# A nanobody against a DUF5988 family protein

The target is a DUF5988 family protein from Nonomuraea, or possibly one domain of it.

Target sequence: MTVPSFNGSSSAVPPRSRREPVEVALEGGPADVPRTLHVMHDVVSAGKIKIPRNGGYEHFERVSVSVDSADPPIFRWTTRTKVAE

Starting nanobody: QVQLVESGGGSVQAGGSLRLSCAASGYIRDFNNVGWFRQAPGKEREGVAALNIRLLIIYYADSVKGRFTVSLDNAKNTVYLQMNSLKPEDTALYYCAATSDGYYPFTKEDGYDYWGQGTQVTVSA

The structures and binding effects described here are a model's predictions, not measurements. Numbering runs sequentially along each chain, without an antibody scheme.

The nanobody starts with CDR2 alongside a target strand, its Ile58 sharing a backbone hydrogen bond with the target's His38 and resting against Pro21. Also in CDR2, Leu55 meets target Pro52, Leu56 meets Met40, and Tyr59 covers Pro34 and Leu37. From the framework, Tyr60 leans on target His38 and Lys65 hydrogen-bonds to Thr36. In CDR3, Tyr103 lies against target Gly55 and Val83.

Each round makes replacements in the template, the best nanobody so far, and is judged against it.

## Round 1: Y59V/Y103F

With Y59V/Y103F, computed binding falls sharply. Valine shortens the binder's cover over target Pro34 and Leu37, while phenylalanine removes a hydroxyl from the ring beside Gly55 and Val83. The model cannot place the variant reliably, and the pairing obscures which replacement is responsible.

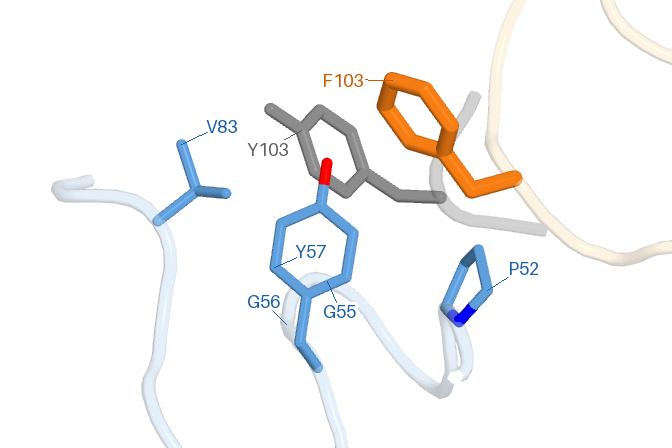
Y103F near target Pro52, Gly55, Tyr57 and Val83, with the variant laid onto the earlier pose, the old side chain gray, the new one orange and target residues blue. In every panel, a dashed line is a polar contact in that particular model; the text follows the consensus of the predictions, so the two can differ.

## Round 2: G102P/Y103N

Predicted affinity decreases with G102P/Y103N, and the docking becomes uncertain. Binder Gly102 only grazes target Pro52, but proline restricts the backbone just as asparagine removes the neighboring ring from target Gly55 and Val83. Either could unsettle CDR3.

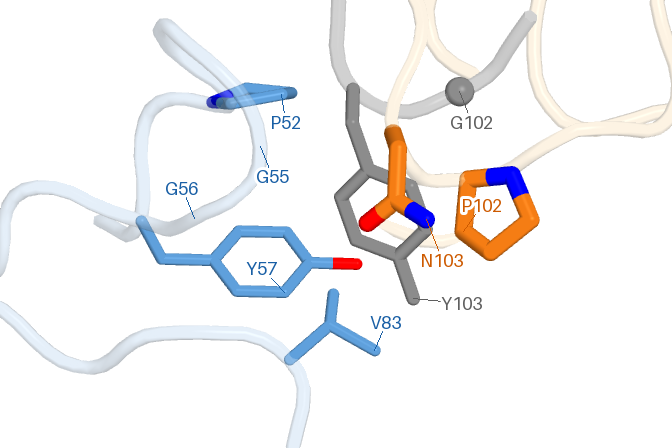
G102P/Y103N with target Pro52, Gly55, Gly56, Tyr57 and Val83.

## Round 3: L56I/F106K

L56I/F106K is predicted to be severely damaging. Isoleucine moves the branch point of the side chain facing target Met40, and lysine puts a charge where binder Phe106 brushes the nonpolar target Leu37. Both are plausible liabilities, but no dependable complex emerges to distinguish them.

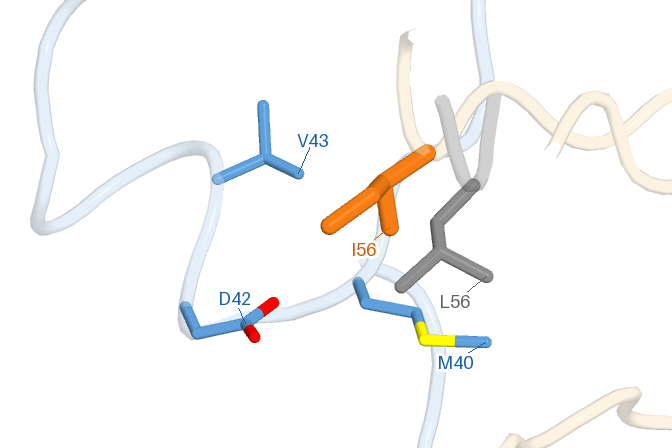
L56I with target Met40, Asp42 and Val43.

## Round 4: L55R/L56I

The L55R/L56I variant comes out far behind in the prediction, without a settled binding mode. The binder's two leucines offer hydrocarbon surfaces to target Pro52 and Met40. Arginine may suit the proline poorly, although the accompanying isoleucine, shared with round 3, is also suspect.

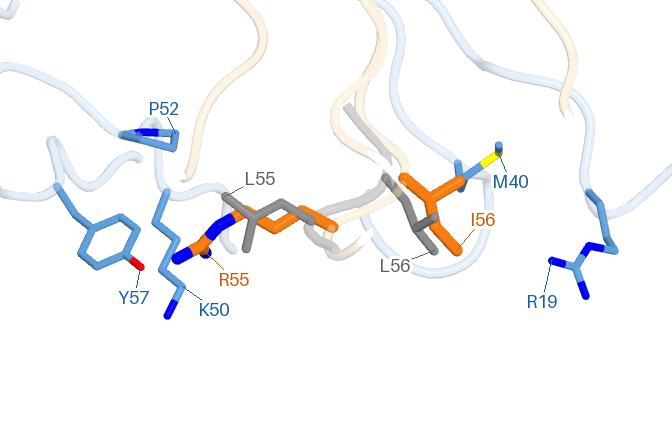
L55R/L56I laid onto the earlier pose, with target Arg19, Met40, Lys50, Pro52 and Tyr57.

## Round 5: L56G/Y103R

L56G/Y103R is predicted to be tolerated, leaving the design about level. The nanobody moves, and its Gly56 forms a backbone hydrogen bond with target Met40 in place of leucine's side-chain packing. Binder Arg103 finds no lasting partner. The new bond may offset the lost packing, but the starting design remains the template.

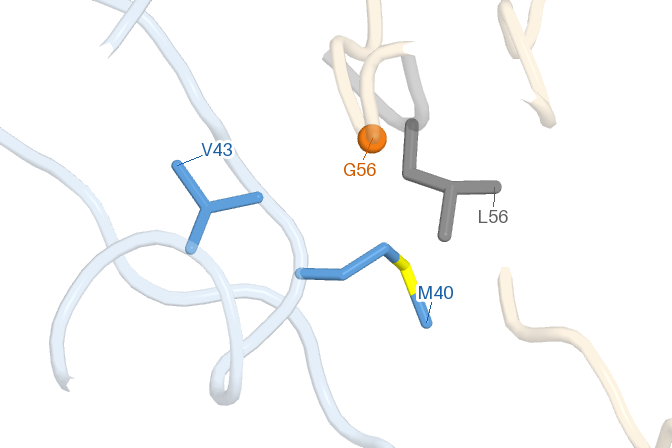
L56G with target Met40 and Val43.

## Round 6: R54D/Y104K

Computed binding goes up with R54D/Y104K, which becomes the template. Binder position 54 has no persistent target contact before or after, and Lys104 gives up tyrosine's light touch on target Pro52. The gains appear at binder Tyr103, which adds a backbone hydrogen bond with target Asn54 and packs against Gly56. CDR3 may be seated better, but the effect looks indirect and cannot be assigned to either replacement.

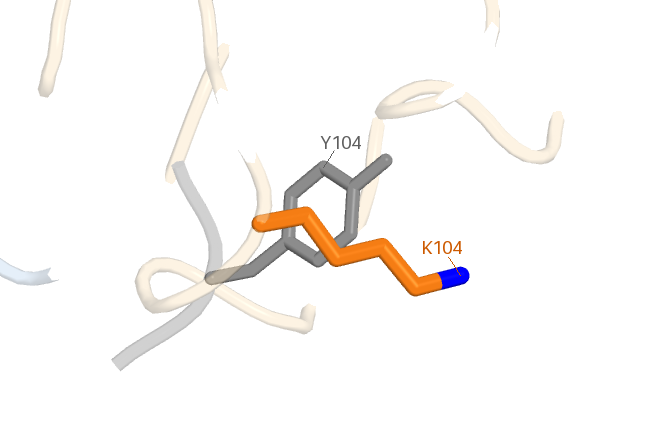
Y104K, with no target residue close enough to be drawn.

## Round 7: G102S/Y103S

G102S/Y103S makes the nanobody less likely to bind, by the model. The template's Tyr103 spreads over target Pro52, Gly55, Gly56, Tyr57 and Val83. Serine only skims this patch and lacks the backbone bond to Asn54, while binder Ser102 adds little. Binder Phe106 also moves from target Leu37 to Pro52. The small side chains probably cannot replace the ring's broad surface.

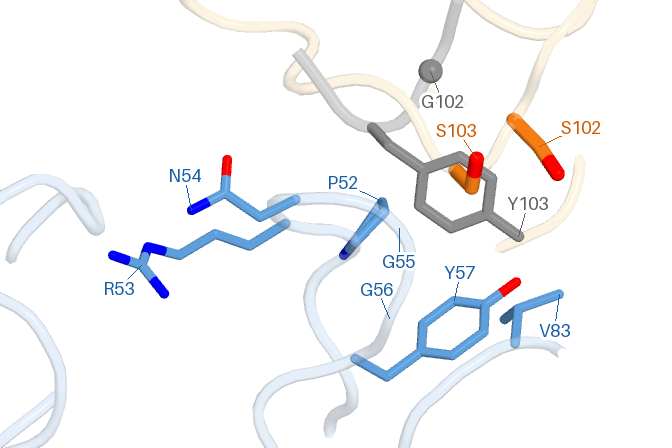
G102S/Y103S with the target's Pro52 to Tyr57 segment and Val83.

## Round 8: G102E/Y103A

Predicted affinity drops with G102E/Y103A. Binder Ala103 still reaches target Gly55, Tyr57 and Val83, but loses Pro52, Gly56 and the bond to Asn54, while Glu102 makes only glancing contacts. The nanobody repositions, with Phe106 replacing Leu55 against target Pro52. Reduced coverage is again a plausible cause, though the glutamate may contribute.

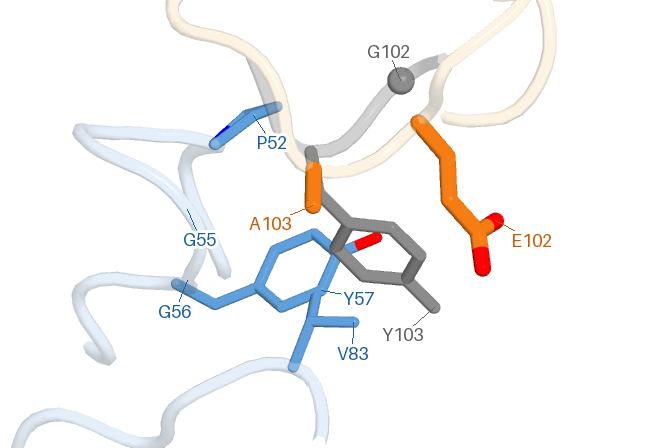
G102E/Y103A with target Pro52, Gly55, Tyr57 and Val83, the old binder laid onto the new pose.

## Round 9: L55I/Y103R

For L55I/Y103R, computed binding goes down steeply and no reliable placement is found. Both altered binder residues contact target Pro52 in the template, so that site is disturbed from two sides. Arg103 appears without net cost in round 5, which suggests that the isoleucine or the changed context matters.

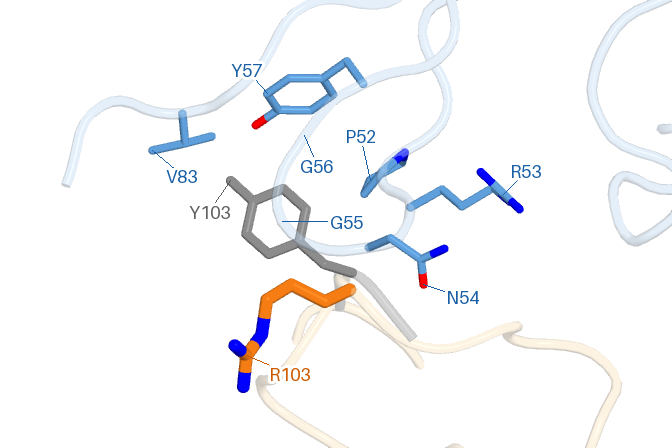
Y103R with the target's Pro52 to Tyr57 segment and Val83.

## Round 10: Y59I

Y59I alone is predicted to be highly damaging. Isoleucine still meets target Pro34, but the nanobody sits differently: its Tyr103 loses target Pro52, and its Phe106 leaves Leu37 for Pro52. Aromatic rings stack well against proline, and tyrosine's flat face may hold an orientation that a branched aliphatic group cannot.

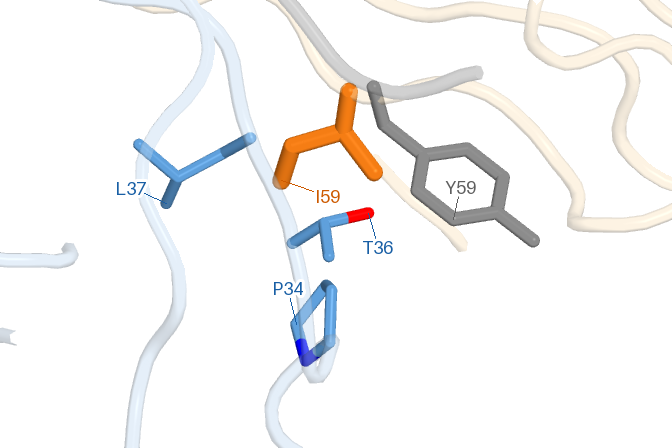
Y59I with target Pro34, Thr36 and Leu37.

## Round 11: L55V/L56T

L55V/L56T leaves the nanobody much less likely to bind, by the model, with its position unresolved. Both new side chains are shorter than leucine and branch next to the backbone. They may fit target Pro52 and Met40 poorly, though their separate effects are unknown.

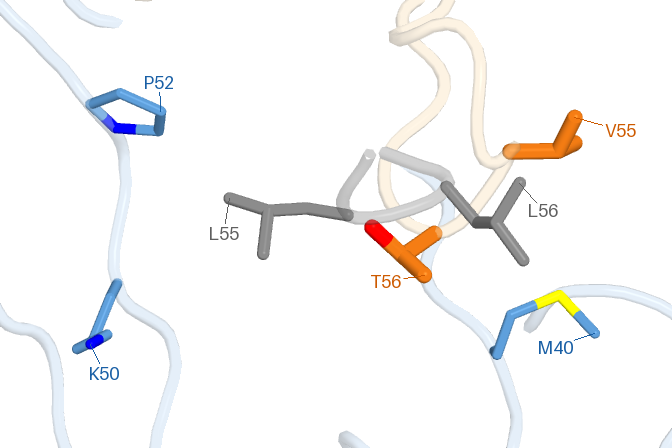
L55V/L56T with target Met40, Lys50 and Pro52.

## Round 12: Y103F

Predicted affinity increases with Y103F, and it is carried forward. Phenylalanine keeps tyrosine's packing and the backbone bond to target Asn54, and adds contact with Arg53, although binder Ile57 loses target Val39. The hydroxyl appears dispensable in this template. This points to Y59V as the likelier problem in round 1.

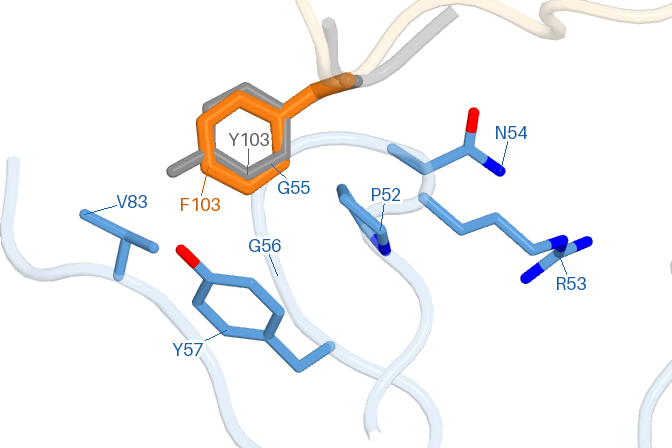
Y103F with the target's Pro52 to Tyr57 segment and Val83.

## Round 13: Y59D

Y59D sends computed binding far down, and the model no longer settles on a complex. Aspartate offers target Pro34 a small, charged group that is costly to strip of water. Together with the valine and isoleucine variants, this suggests that the site needs a broad ring.

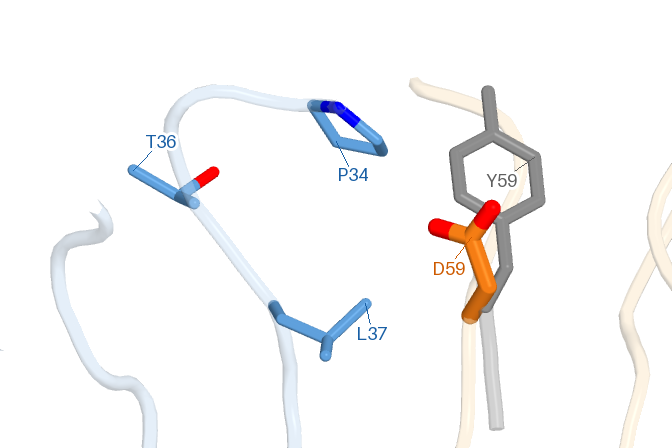
Y59D with target Pro34, Thr36 and Leu37.

## Round 14: L56G/D101N

The prediction puts L56G/D101N far behind. In an altered placement, binder Gly56 merely brushes target His38, Val39 and Met40, without the backbone bond seen in round 5. Binder position 101 makes no stable contact either way. Leucine's packing may go uncompensated here, but an indirect effect of D101N cannot be excluded.

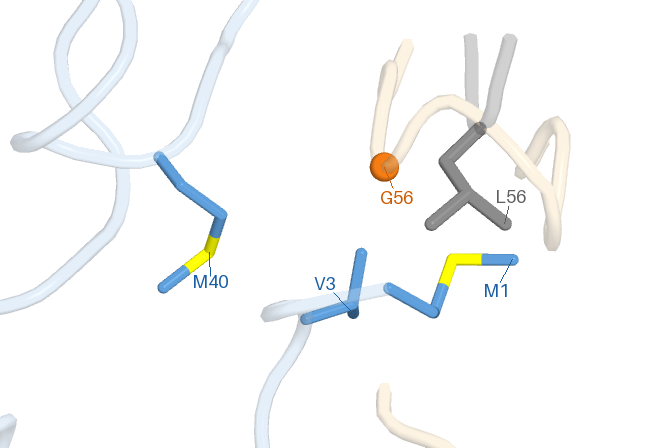
L56G with target Met1, Val3 and Met40.

## Round 15: I58V

I58V brings a large decrease in predicted affinity. Valine keeps the contact with target Pro21 and the backbone bond to His38, and even packs against His38. The neighboring binder Tyr59 loses its hold on target Pro34, but the contacts do not fully explain so large a cost for one carbon.

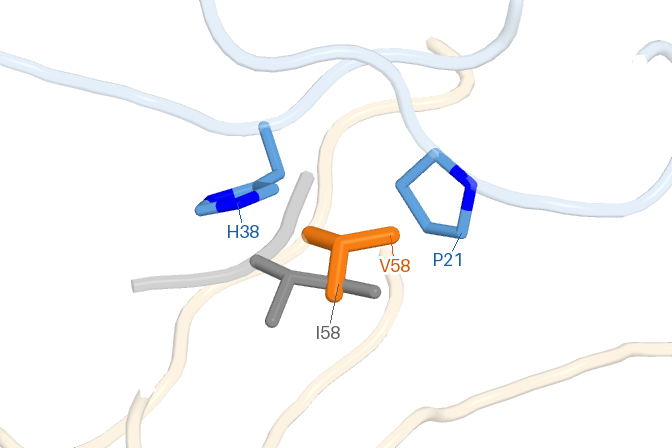
I58V with target Pro21 and His38.

## Round 16: F106S

F106S is predicted to do heavy damage. Serine abandons phenylalanine's contact with target Leu37, and the nanobody moves. Its Leu55 and Leu56 gain contacts, but its Phe103 loses target Arg53 and the bond to Asn54, and its Lys65 loses a salt bridge with target Glu23. The ring against Leu37 probably braces the wider interface.

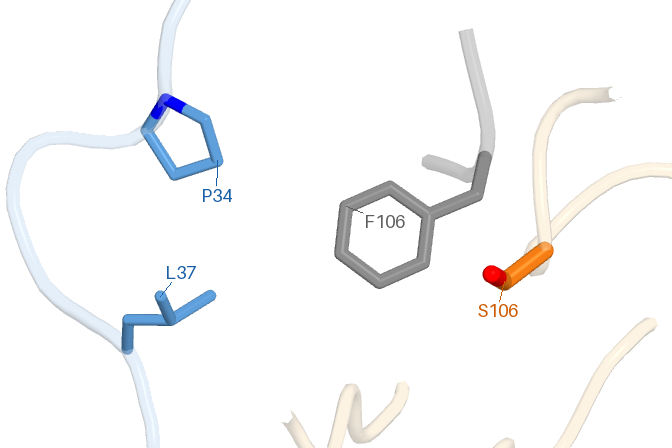
F106S with target Pro34 and Leu37.

## Round 17: I57Y

Computed binding stays about the same with I57Y, so the template keeps isoleucine. Tyrosine retains the contact with target Leu37, extends to Val39, Ile49 and Ile51, and hydrogen-bonds to the backbone of Lys50. This nonpolar patch seems to have room for a ring, but the added contacts bring no predicted advantage.

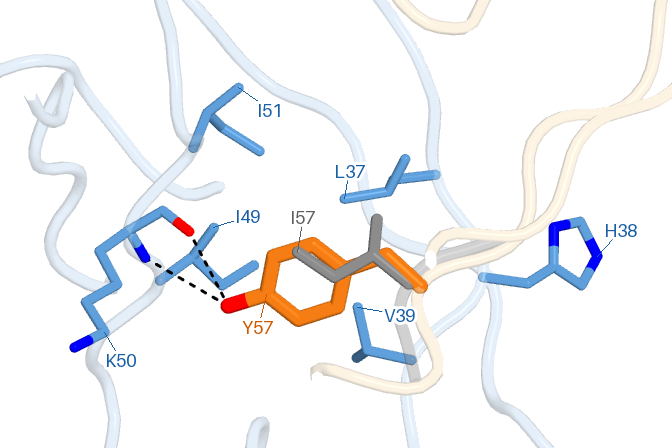
I57Y with target Leu37, Val39, Ile49, Lys50 and Ile51.

## Round 18: F103Y/P105L

F103Y/P105L comes out ahead in the prediction and becomes the template. Binder Leu105 lies against target Asp32 and Arg53, where proline has no consistent contact. The restored Tyr103 packs less widely but forms backbone hydrogen bonds with target Arg53, Asn54 and Gly55, and binder Ile57 regains target Val39. Removing proline may free CDR3 to follow the target's turn. The opposite swap at 103 is favored in round 12, which makes leucine a plausible source of the gain, though it is never tested alone.

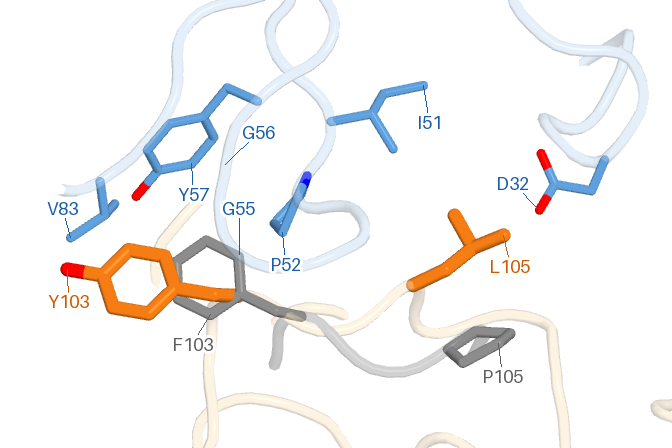
F103Y/P105L with target Asp32, Pro52, Gly55, Tyr57 and Val83.

## Round 19: I57V/K104P

With I57V/K104P, predicted affinity plunges and the complex becomes ill-defined. Valine shortens the binder's reach toward target Val39. Binder Lys104 only lightly contacts target Pro52, Arg53 and Asn54, but proline there removes a backbone donor and constrains the chain beside Tyr103. Either change could be responsible.

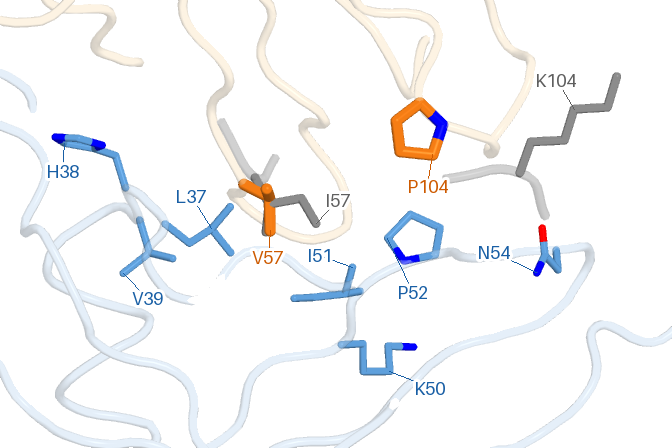
I57V/K104P with target Leu37, Val39, Ile51, Pro52 and Asn54.

## The final design and what the target wants

The best design is that of round 18, which differs from the start by R54D/Y104K/P105L. Its computed binding is far better than the starting design's, and its interface is modelled with confidence.

Final nanobody: QVQLVESGGGSVQAGGSLRLSCAASGYIRDFNNVGWFRQAPGKEREGVAALNIDLLIIYYADSVKGRFTVSLDNAKNTVYLQMNSLKPEDTALYYCAATSDGYKLFTKEDGYDYWGQGTQVTVSA

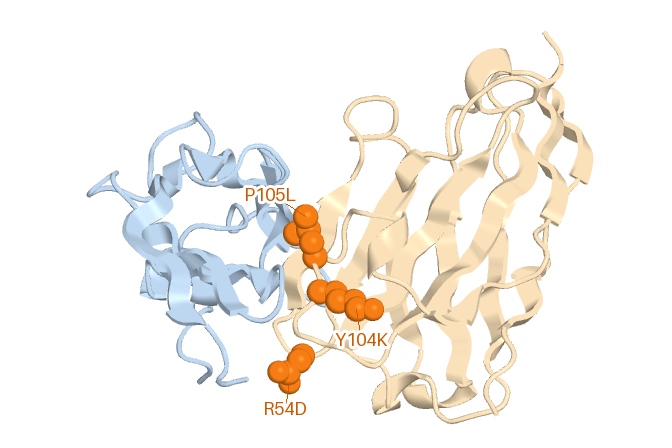
The final complex, with the target pale blue, the binder pale orange and side chains that differ from the start as orange spheres.

The predictions favor a nonpolar CDR2 along the target's strand. Single replacements support binder Ile58 against target Pro21, backbone-bonded to His38, and Tyr59 over target Pro34. Paired replacements suggest keeping Leu55 against target Lys50 and Pro52, and Leu56 against Met40. Binder position 57, facing target Leu37 and Val39, accepts isoleucine or tyrosine. In the untested framework, Tyr60 meets target His38, and Lys65 pairs with Glu23 and Thr36.

In CDR3, the predictions favor phenylalanine at 106 against target Leu37, and an aromatic residue at 103 over target Gly55, Tyr57 and Val83, with its backbone bonded to the turn around Asn54. They also favor Asp54 and Lys104 as a binder pair, and Leu105, tested alongside Tyr103, against target Asp32 and Arg53.

They argue against shrinking binder positions 58, 59 or 106 and, less certainly, against small residues at 103, branching next to the backbone at 55 or 56, and proline at 102 or 104. Even a conservative replacement can be costly in the model, and extra contacts alone do not ensure better predicted binding.